User: The target is a response regulator from Telluribacter, possibly just one domain of it.

Target sequence: MIKNLLIIDDDPHSVELTEHVVRDYQFAEKIKVLANGREGLSYFNLLATEPNVPAPELVILDLYMPIMNGWEFLDAFSIRYRDRFPQTCFCLLSASKSPEDKLKSLSYSCVIYLINKPIAARHLGFLEKFLQSRSQLFLNTGEKWE

Starting binder: MDEDEDEEKKEEREELIEDVVQYAETGAKQFIFGYDKNKNEKGAREFLRDMIEMVEEMIKELKKVREQ

Predicted starting complex, target first:
Amino acid sequence: MIKNLLIIDDDPHSVELTEHVVRDYQFAEKIKVLANGREGLSYFNLLATEPNVPAPELVILDLYMPIMNGWEFLDAFSIRYRDRFPQTCFCLLSASKSPEDKLKSLSYSCVIYLINKPIAARHLGFLEKFLQSRSQLFLNTGEKWE
Amino acid sequence: MDEDEDEEKKEEREELIEDVVQYAETGAKQFIFGYDKNKNEKGAREFLRDMIEMVEEMIKELKKVREQ
């Protein structure tokens, strides 16, 4: 179970389905929901100025949103916040299969998975195991771990 | 045999194959990114072992769908 999950998705129905699957799986202790990429950037700005507020371990990010879409958010996040939040990973949600979206997603070091909607329990299983395994790449930075 | 069942098994198998492929691709990308940035050989070996073990488990699941 991860501690902090962020969902960035403008569609209330999509959010309800995603939250249901996440809670039923018991994937995360805390879930925060934001409605677009602009709210997402504002949230990471808050996290950058409040170091005692924990960053999300995973962001479930819808690609197609008004105001600021998922790709625009990823570009801005990669420039402004990636180095400050190296443990934050992204799982992208897409409404349709697109080889171009898949190829583009591979260009972002913070993106670990691209899912065609709807998200399901099997995807959470893979994400959970992947996040546990990936954390091993960062544990040996010269500090003791609990 | 019901044609709806055959279609469902085909779709399940294709989804499992796609899961294996994406897991392997993402694993390789994250290994390259994580190792280059942190130079953690022990962590990198454990990550690769876990990735290989996960792919092996996914393949076993795929074989079960084919056998049924």

Reply: All structures and binding outcomes here are computed predictions, not measurements.

User: The first step is N40K/F47W. Binder Asn40 touches target Asn140, and Phe47 lies against target Phe130, Ser133, Arg134 and Leu137. Does this favour binding or disfavour it?

Reply: The prediction disfavours it, so the start remains the current lead. The variant cannot be placed reliably. Tryptophan may be too bulky here, though either mutation could be responsible.

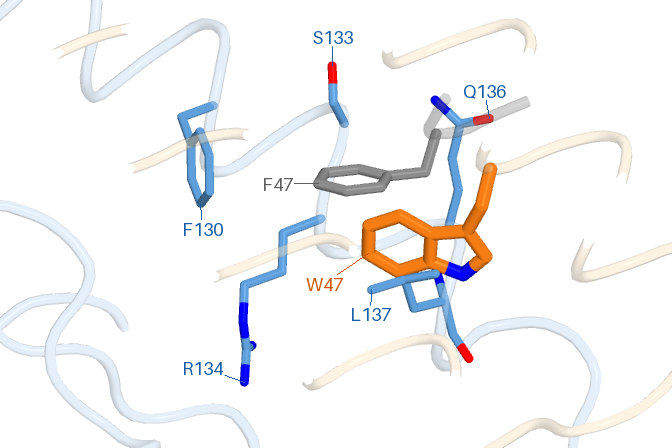
F47W overlaid on the earlier pose near target Phe130 and Leu137, with the old side chain gray, the new orange and target residues blue. Each close-up shows one of several predicted models, with close polar atoms joined by dashes; the text counts only contacts that most of the models share.

User: In E18K/Q30D, binder Glu18 has no lasting contact, while Gln30 hydrogen-bonds to the target's Ser109 backbone and Arg134. Is this tolerated without loss of affinity?

Reply: No, predicted affinity falls, and the lead stays. The pose is uncertain, but aspartate may be too short to bridge glutamine's partners.

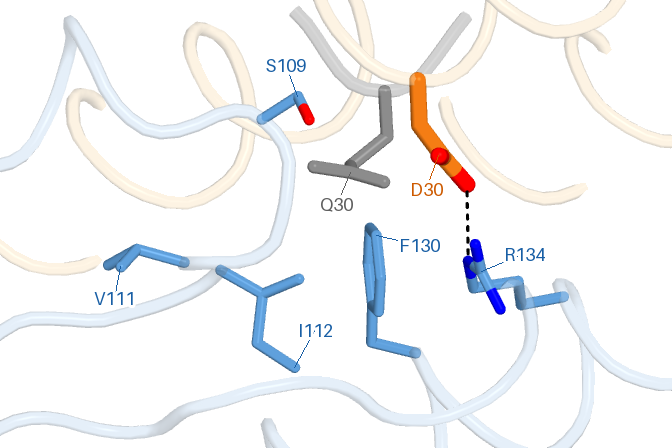
Q30D with target Ser109, Ile112 and Arg134.

User: Binder Tyr23 rests on target Phe130, and Gly43 grazes target Gln136 and Leu137. True or false: Y23D/G43A strengthens binding.

Reply: False; modelled binding weakens, and the pair is dropped. No dependable pose emerges, though putting a charge against an aromatic ring is plausibly costly.

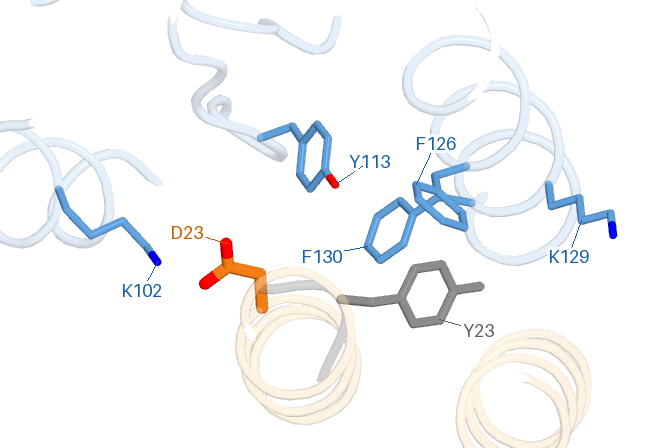
Y23D overlaid on the earlier pose near target Tyr113, Phe126 and Phe130.

User: Binder Lys29 hydrogen-bonds to the target backbone at Tyr108 and Val111, while Phe31 has no steady partner. How does binding shift, if at all, with K29Q/F31S?

Reply: It hardly shifts in the prediction, and the lead is unchanged. With the pose unresolved, this is weak evidence that either residue is dispensable.

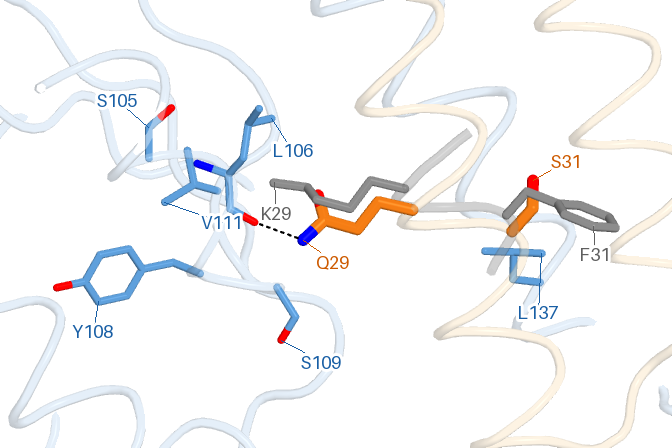
K29Q/F31S with target Tyr108, Val111 and Leu137.

User: K37V/F47L replaces binder Lys37, salt-bridged to target Asp83, and Phe47, beside target Phe130. Is that favourable or unfavourable?

Reply: Unfavourable, by prediction, so neither is kept. There is no trustworthy pose, but valine cannot form a salt bridge, and leucine may cover less surface.

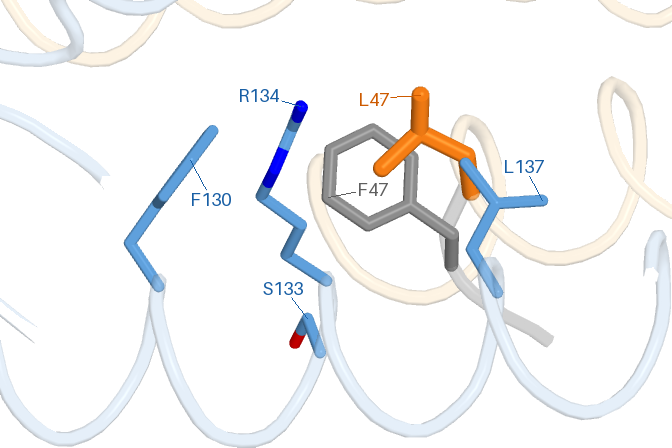
F47L with target Phe130, Arg134 and Leu137.

User: Next is K29A/G34Q/K37Y/M58L. Binder Lys29 holds the target backbone, Gly34 skims target Leu137, Lys37 pairs with target Asp83, and Met58 touches target Phe126. Is affinity preserved?

Reply: No, computed affinity drops, and the lead stands. Losing both lysines' polar contacts may matter, but four mutations and an uncertain pose leave the cause open.

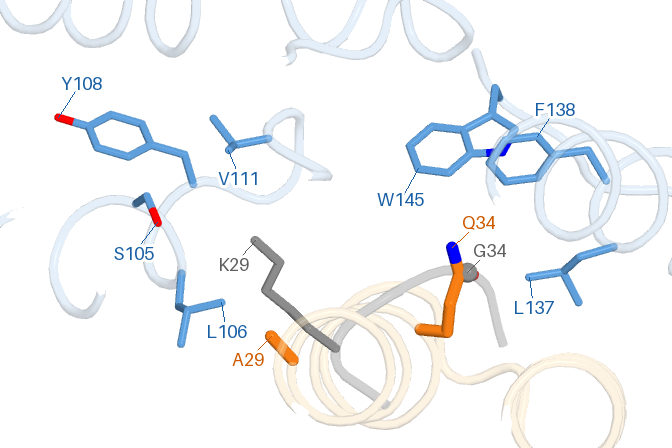
K29A/G34Q with target Tyr108, Val111 and Leu137.

User: Binder Glu15 pairs with target Arg122, and Gln22 hydrogen-bonds to the target's Leu114 backbone. True or false: E15D/Q22Y improves binding.

Reply: False; predicted binding is essentially unchanged, as is the lead. Asp15 switches to target Lys97. Tyr22 gives up the backbone bond but gains one to target Ser105 and contact with Leu106, so the trades may cancel.

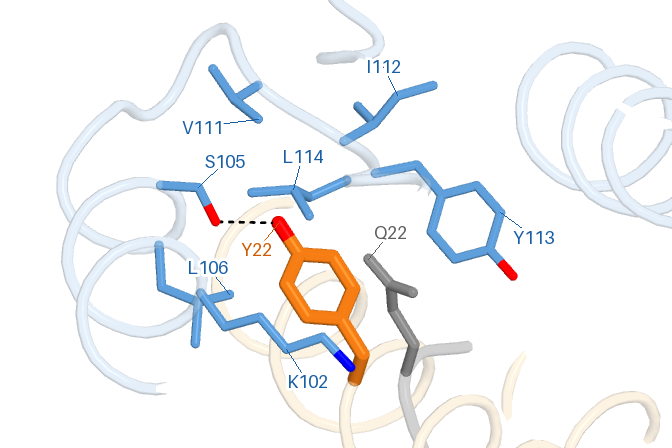
Q22Y with target Ser105, Leu106 and Leu114.

User: K29F/F47L changes binder Lys29, bonded to the target backbone, and Phe47, lying on target Phe130 and Leu137. Which way does binding move, if at all?

Reply: Downward in the model, so it is set aside. The pose is unreliable. Both F47L variants so far fare worse, which suggests the ring matters without isolating it.

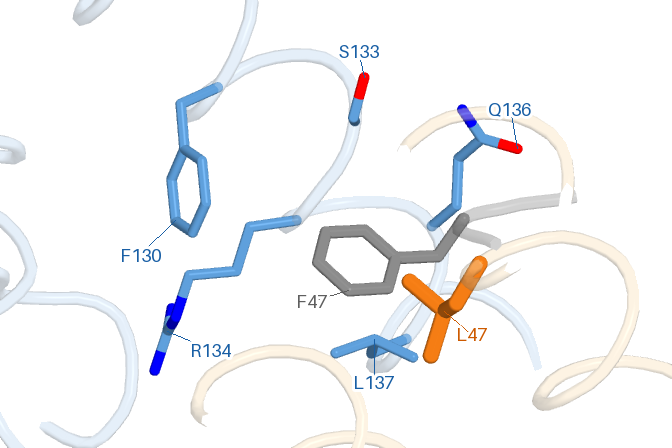
F47L overlaid on the earlier pose near target Phe130, Arg134 and Leu137.

User: Binder Tyr23 touches target Phe130, and Thr26 hydrogen-bonds to the target's Ile112 backbone. Does Y23F/T26N favour binding or disfavour it?

Reply: The prediction favours it, making this the current lead. Phe23 reaches target Tyr113 and Phe126 as well as Phe130, while Asn26 retains the backbone bond. Shedding the hydroxyl may help the ring settle into this aromatic patch, though the two mutations share the credit.

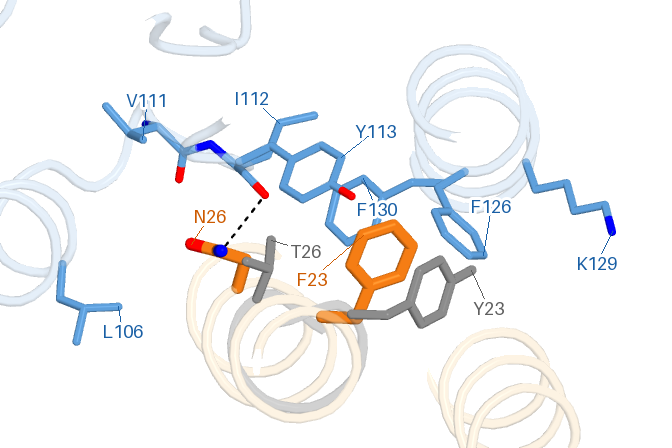
T26N/Y23F with target Ile112, Tyr113, Phe126 and Phe130.

User: Binder Glu18 now pairs with target Lys102, which Val21 grazes. Phe31 skims target Leu137, and Met58 meets target Phe126. Is E18D/V21E/F31A/M58I tolerated without loss of affinity?

Reply: Yes, and predicted affinity even improves, so all four carry forward. Asp18 forms salt bridges with target Lys97 and Lys102, and Glu21 also pairs with Lys102. Ala31 and Ile58 keep their predecessors' contacts. Better charge matching is a plausible reason.

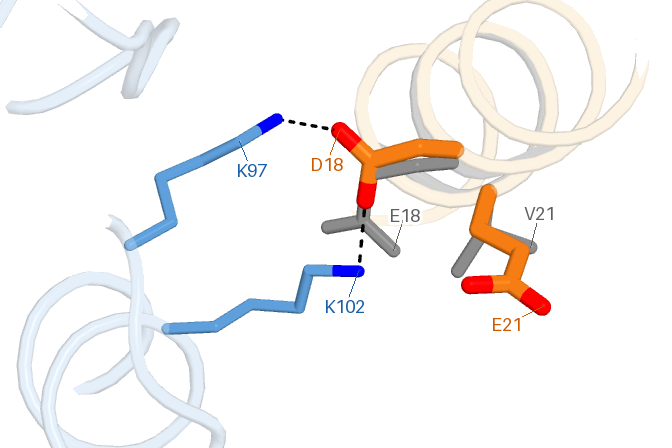
E18D/V21E with target Lys97 and Lys102.

User: Binder Asp50 hydrogen-bonds to target Ser133 and Gln136, and Met54 leans on target Phe126. True or false: D50E/M54K strengthens binding.

Reply: False; binding is predicted to weaken, and the lead holds. Glu50 keeps Ser133 but loses Gln136. Lys54 leaves Phe126 for target Lys129, probably swapping a hydrophobic contact for repulsion between like charges.

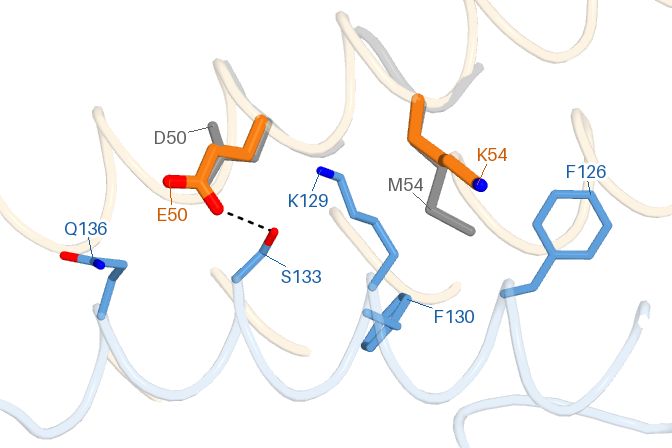
D50E/M54K with target Phe126, Lys129, Ser133 and Gln136.

User: Binder Met51 sits against target Phe130, and Met54 against target Phe126. How does binding shift, if at all, with M51I/M54L?

Reply: It shifts upward in the model, giving a new lead. Ile51 stays on Phe130, while Leu54 meets target Lys129 and Phe130. These branched side chains are less flexible than methionine and may cost less to fix in place.

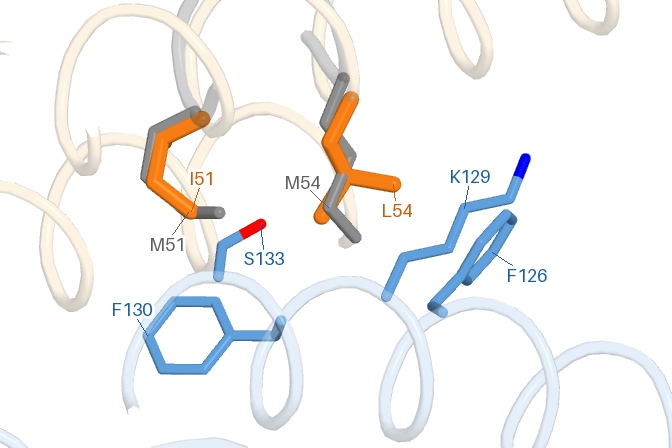
M54L/M51I with target Phe126, Lys129 and Phe130.

User: Consider E25F/A31V/F33Y/F47V. Binder Glu25 touches target Leu106, and Ala31 grazes target Leu137. Phe33 lies on target Arg82, Pro86 and Phe138, and Phe47 spans target Phe130 to Leu137. Does this help or hinder binding?

Reply: It hinders predicted binding and is discarded. Tyr33 gains a bond to the Arg82 backbone but loses Phe138, Phe25 only brushes Leu106, and Val31 changes little. Val47 no longer reaches target Phe130 or Ser133, so thinner packing is a likely contributor.

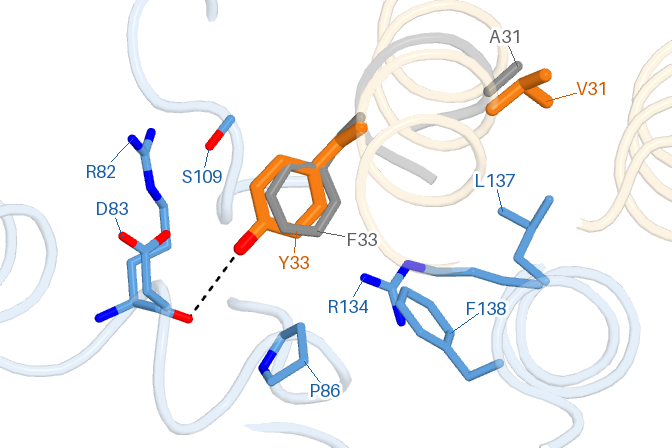
F33Y/A31V with target Arg82, Pro86, Leu137 and Phe138.

User: Binder Arg13 has no regular partner, and Gly43 skims target Gln136 and Leu137. Is R13E/G43K tolerated?

Reply: Yes, computed affinity even rises, and this becomes the current lead. Glu13 makes no steady contact, and Lys43 only brushes the target, now including Leu139 and Asn140. The contacts do not explain the gain.

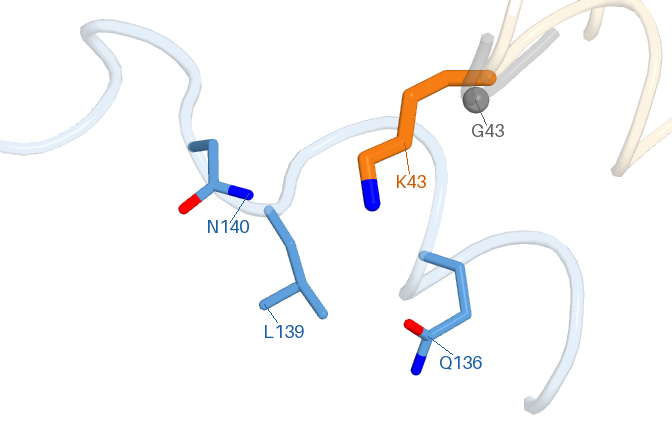
G43K with target Gln136, Leu139 and Asn140.

User: Binder Glu15 and Glu57 pair with target Arg122 and Lys129 respectively, Glu25 touches target Leu106, and Ala31 grazes target Leu137. True or false: E15F/E25K/A31G/E57V strengthens binding.

Reply: False; modelled binding gets weaker, so the lead stays. Phe15 rests on target Lys97, Val57 loses steady contact, and Lys25 and Gly31 keep the same neighbours. The lost salt bridges are likely suspects, and glycine may also loosen the helix.

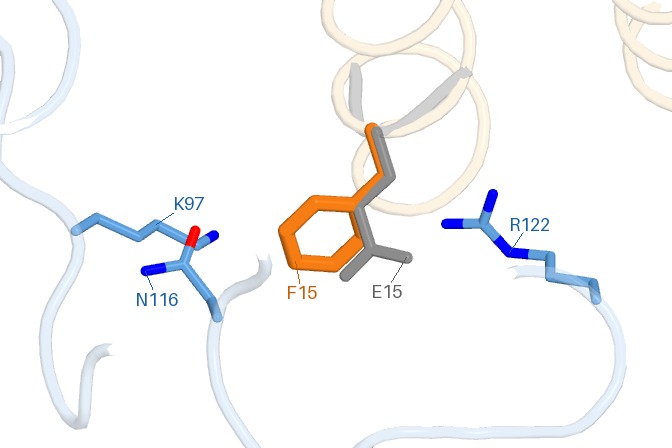
E15F with target Lys97, Asn116 and Arg122.

User: In E15T/Q30Y/F47L/L54F, binder Glu15 pairs with target Arg122, and Gln30 bonds to target Ser109 and Arg134. Phe47 and Leu54 both touch target Phe130. What happens to binding?

Reply: It falls sharply in the prediction, and none of these is kept. Thr15 loses the salt bridge, and Tyr30 trades glutamine's hydrogen bonds for one to the target's Pro86 backbone. Leu47 and Phe54 both leave Phe130. These losses probably add up.

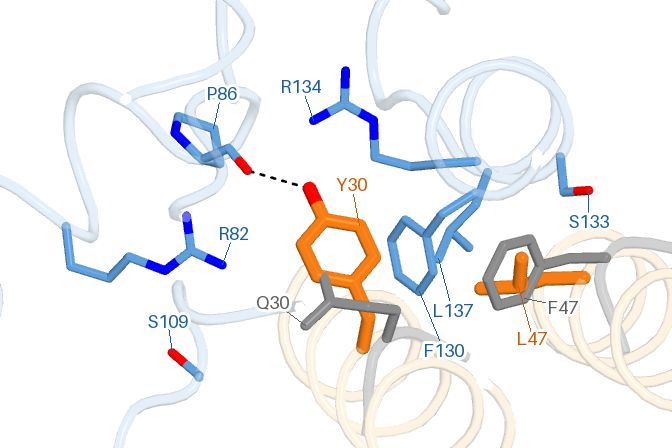
Q30Y/F47L with target Pro86, Ser109, Phe130 and Arg134.

User: Binder Asp19 hydrogen-bonds to target Tyr113 and pairs with Arg122, while Gln22 bonds to the target's Leu114 backbone. Does D19N/Q22L favour binding or disfavour it?

Reply: The model disfavours it, leaving the lead in place. Leu22 spreads over target Ser105, Leu106 and Ile112, but those polar links vanish, as does binder Asn26's bond to Ile112. Since Tyr22 gave up the Leu114 bond without a net loss, Asp19 may matter more.

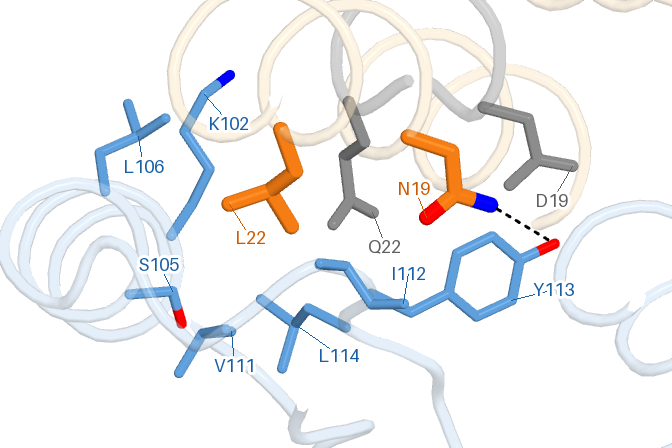
Q22L/D19N with target Leu106, Ile112, Tyr113 and Leu114.

User: Binder Gly27 grazes target Phe130, and Lys37 pairs with target Asp83. Is G27A/K37R tolerated without loss of affinity?

Reply: Yes, with predicted affinity about the same, so the lead is unchanged. Ala27 still only skims Phe130. Arg37 keeps the salt bridge and adds contacts with the Asp83 backbone, Pro86 and Phe138 on the target, apparently to little benefit.

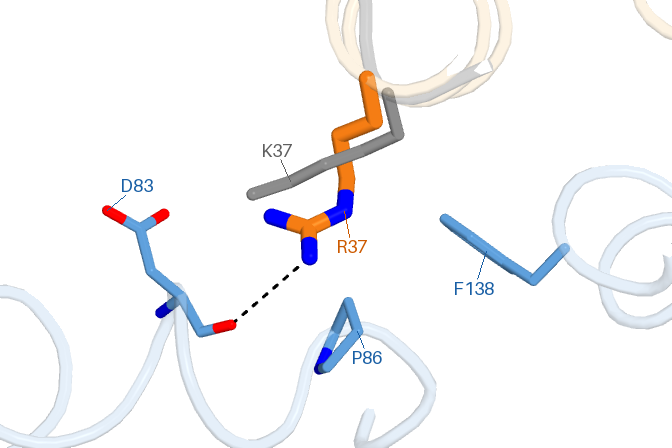
K37R with target Asp83, Pro86 and Phe138.

User: Binder Phe33 lies on target Arg82, Pro86 and Phe138, and Ala44 brushes target Leu137. True or false: F33L/A44L strengthens binding.

Reply: True, predicted binding improves, and both are kept. Leu33 moves to target Ser109, Leu44 still just brushes Leu137, and binder Lys43 now settles against that leucine. A better fit at this edge is possible, but the contacts give no clear explanation.

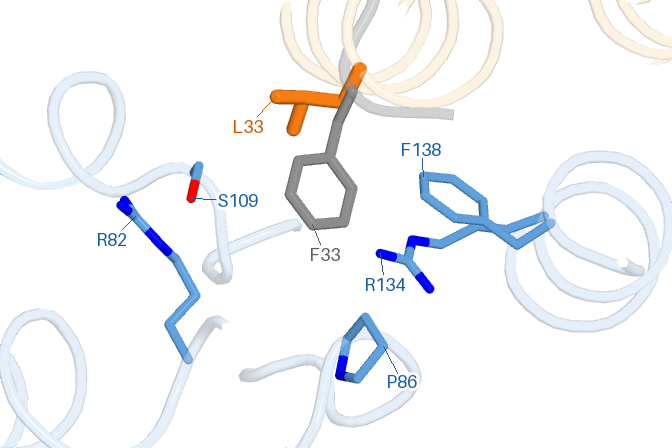
F33L with target Arg82, Pro86, Ser109 and Phe138.

User: Which design is best overall, and what does this target want?

Reply: The best is that last lead, carrying R13E/E18D/V21E/Y23F/T26N/F31A/F33L/G43K/A44L/M51I/M54L/M58I. It is predicted to bind far better than the start, with a confidently modelled interface.

Final binder: MDEDEDEEKKEEEEELIDDVEQFAENGAKQAILGYDKNKNEKKLREFLRDIIELVEEIIKELKKVREQ

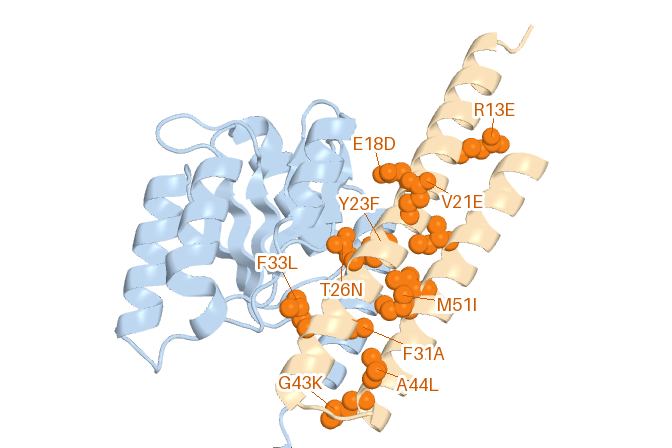
The final complex, with the target pale blue, the binder pale orange and side chains that differ from the start as orange spheres.

The predictions favour a hydrophobic centre over target Phe126 and Phe130, built from binder Phe23 and Phe47 with branched aliphatic residues at 51, 54 and 58. Around it, they favour acidic binder residues facing the target's positive charges: 15 and 19 toward Arg122, 18 and 21 toward Lys102, and 57 toward Lys129. Binder Gln22, Asn26, Lys29 and Gln30 supply hydrogen bonds to the target backbone between Leu106 and Leu114, and Asp50 bonds to target Ser133.

The predictions argue against charge at binder positions 23 and 54, removing the acids at 19 and 57, and replacing Gln30 or Phe47. Every step changes several residues together, so these preferences are inferences rather than isolated effects.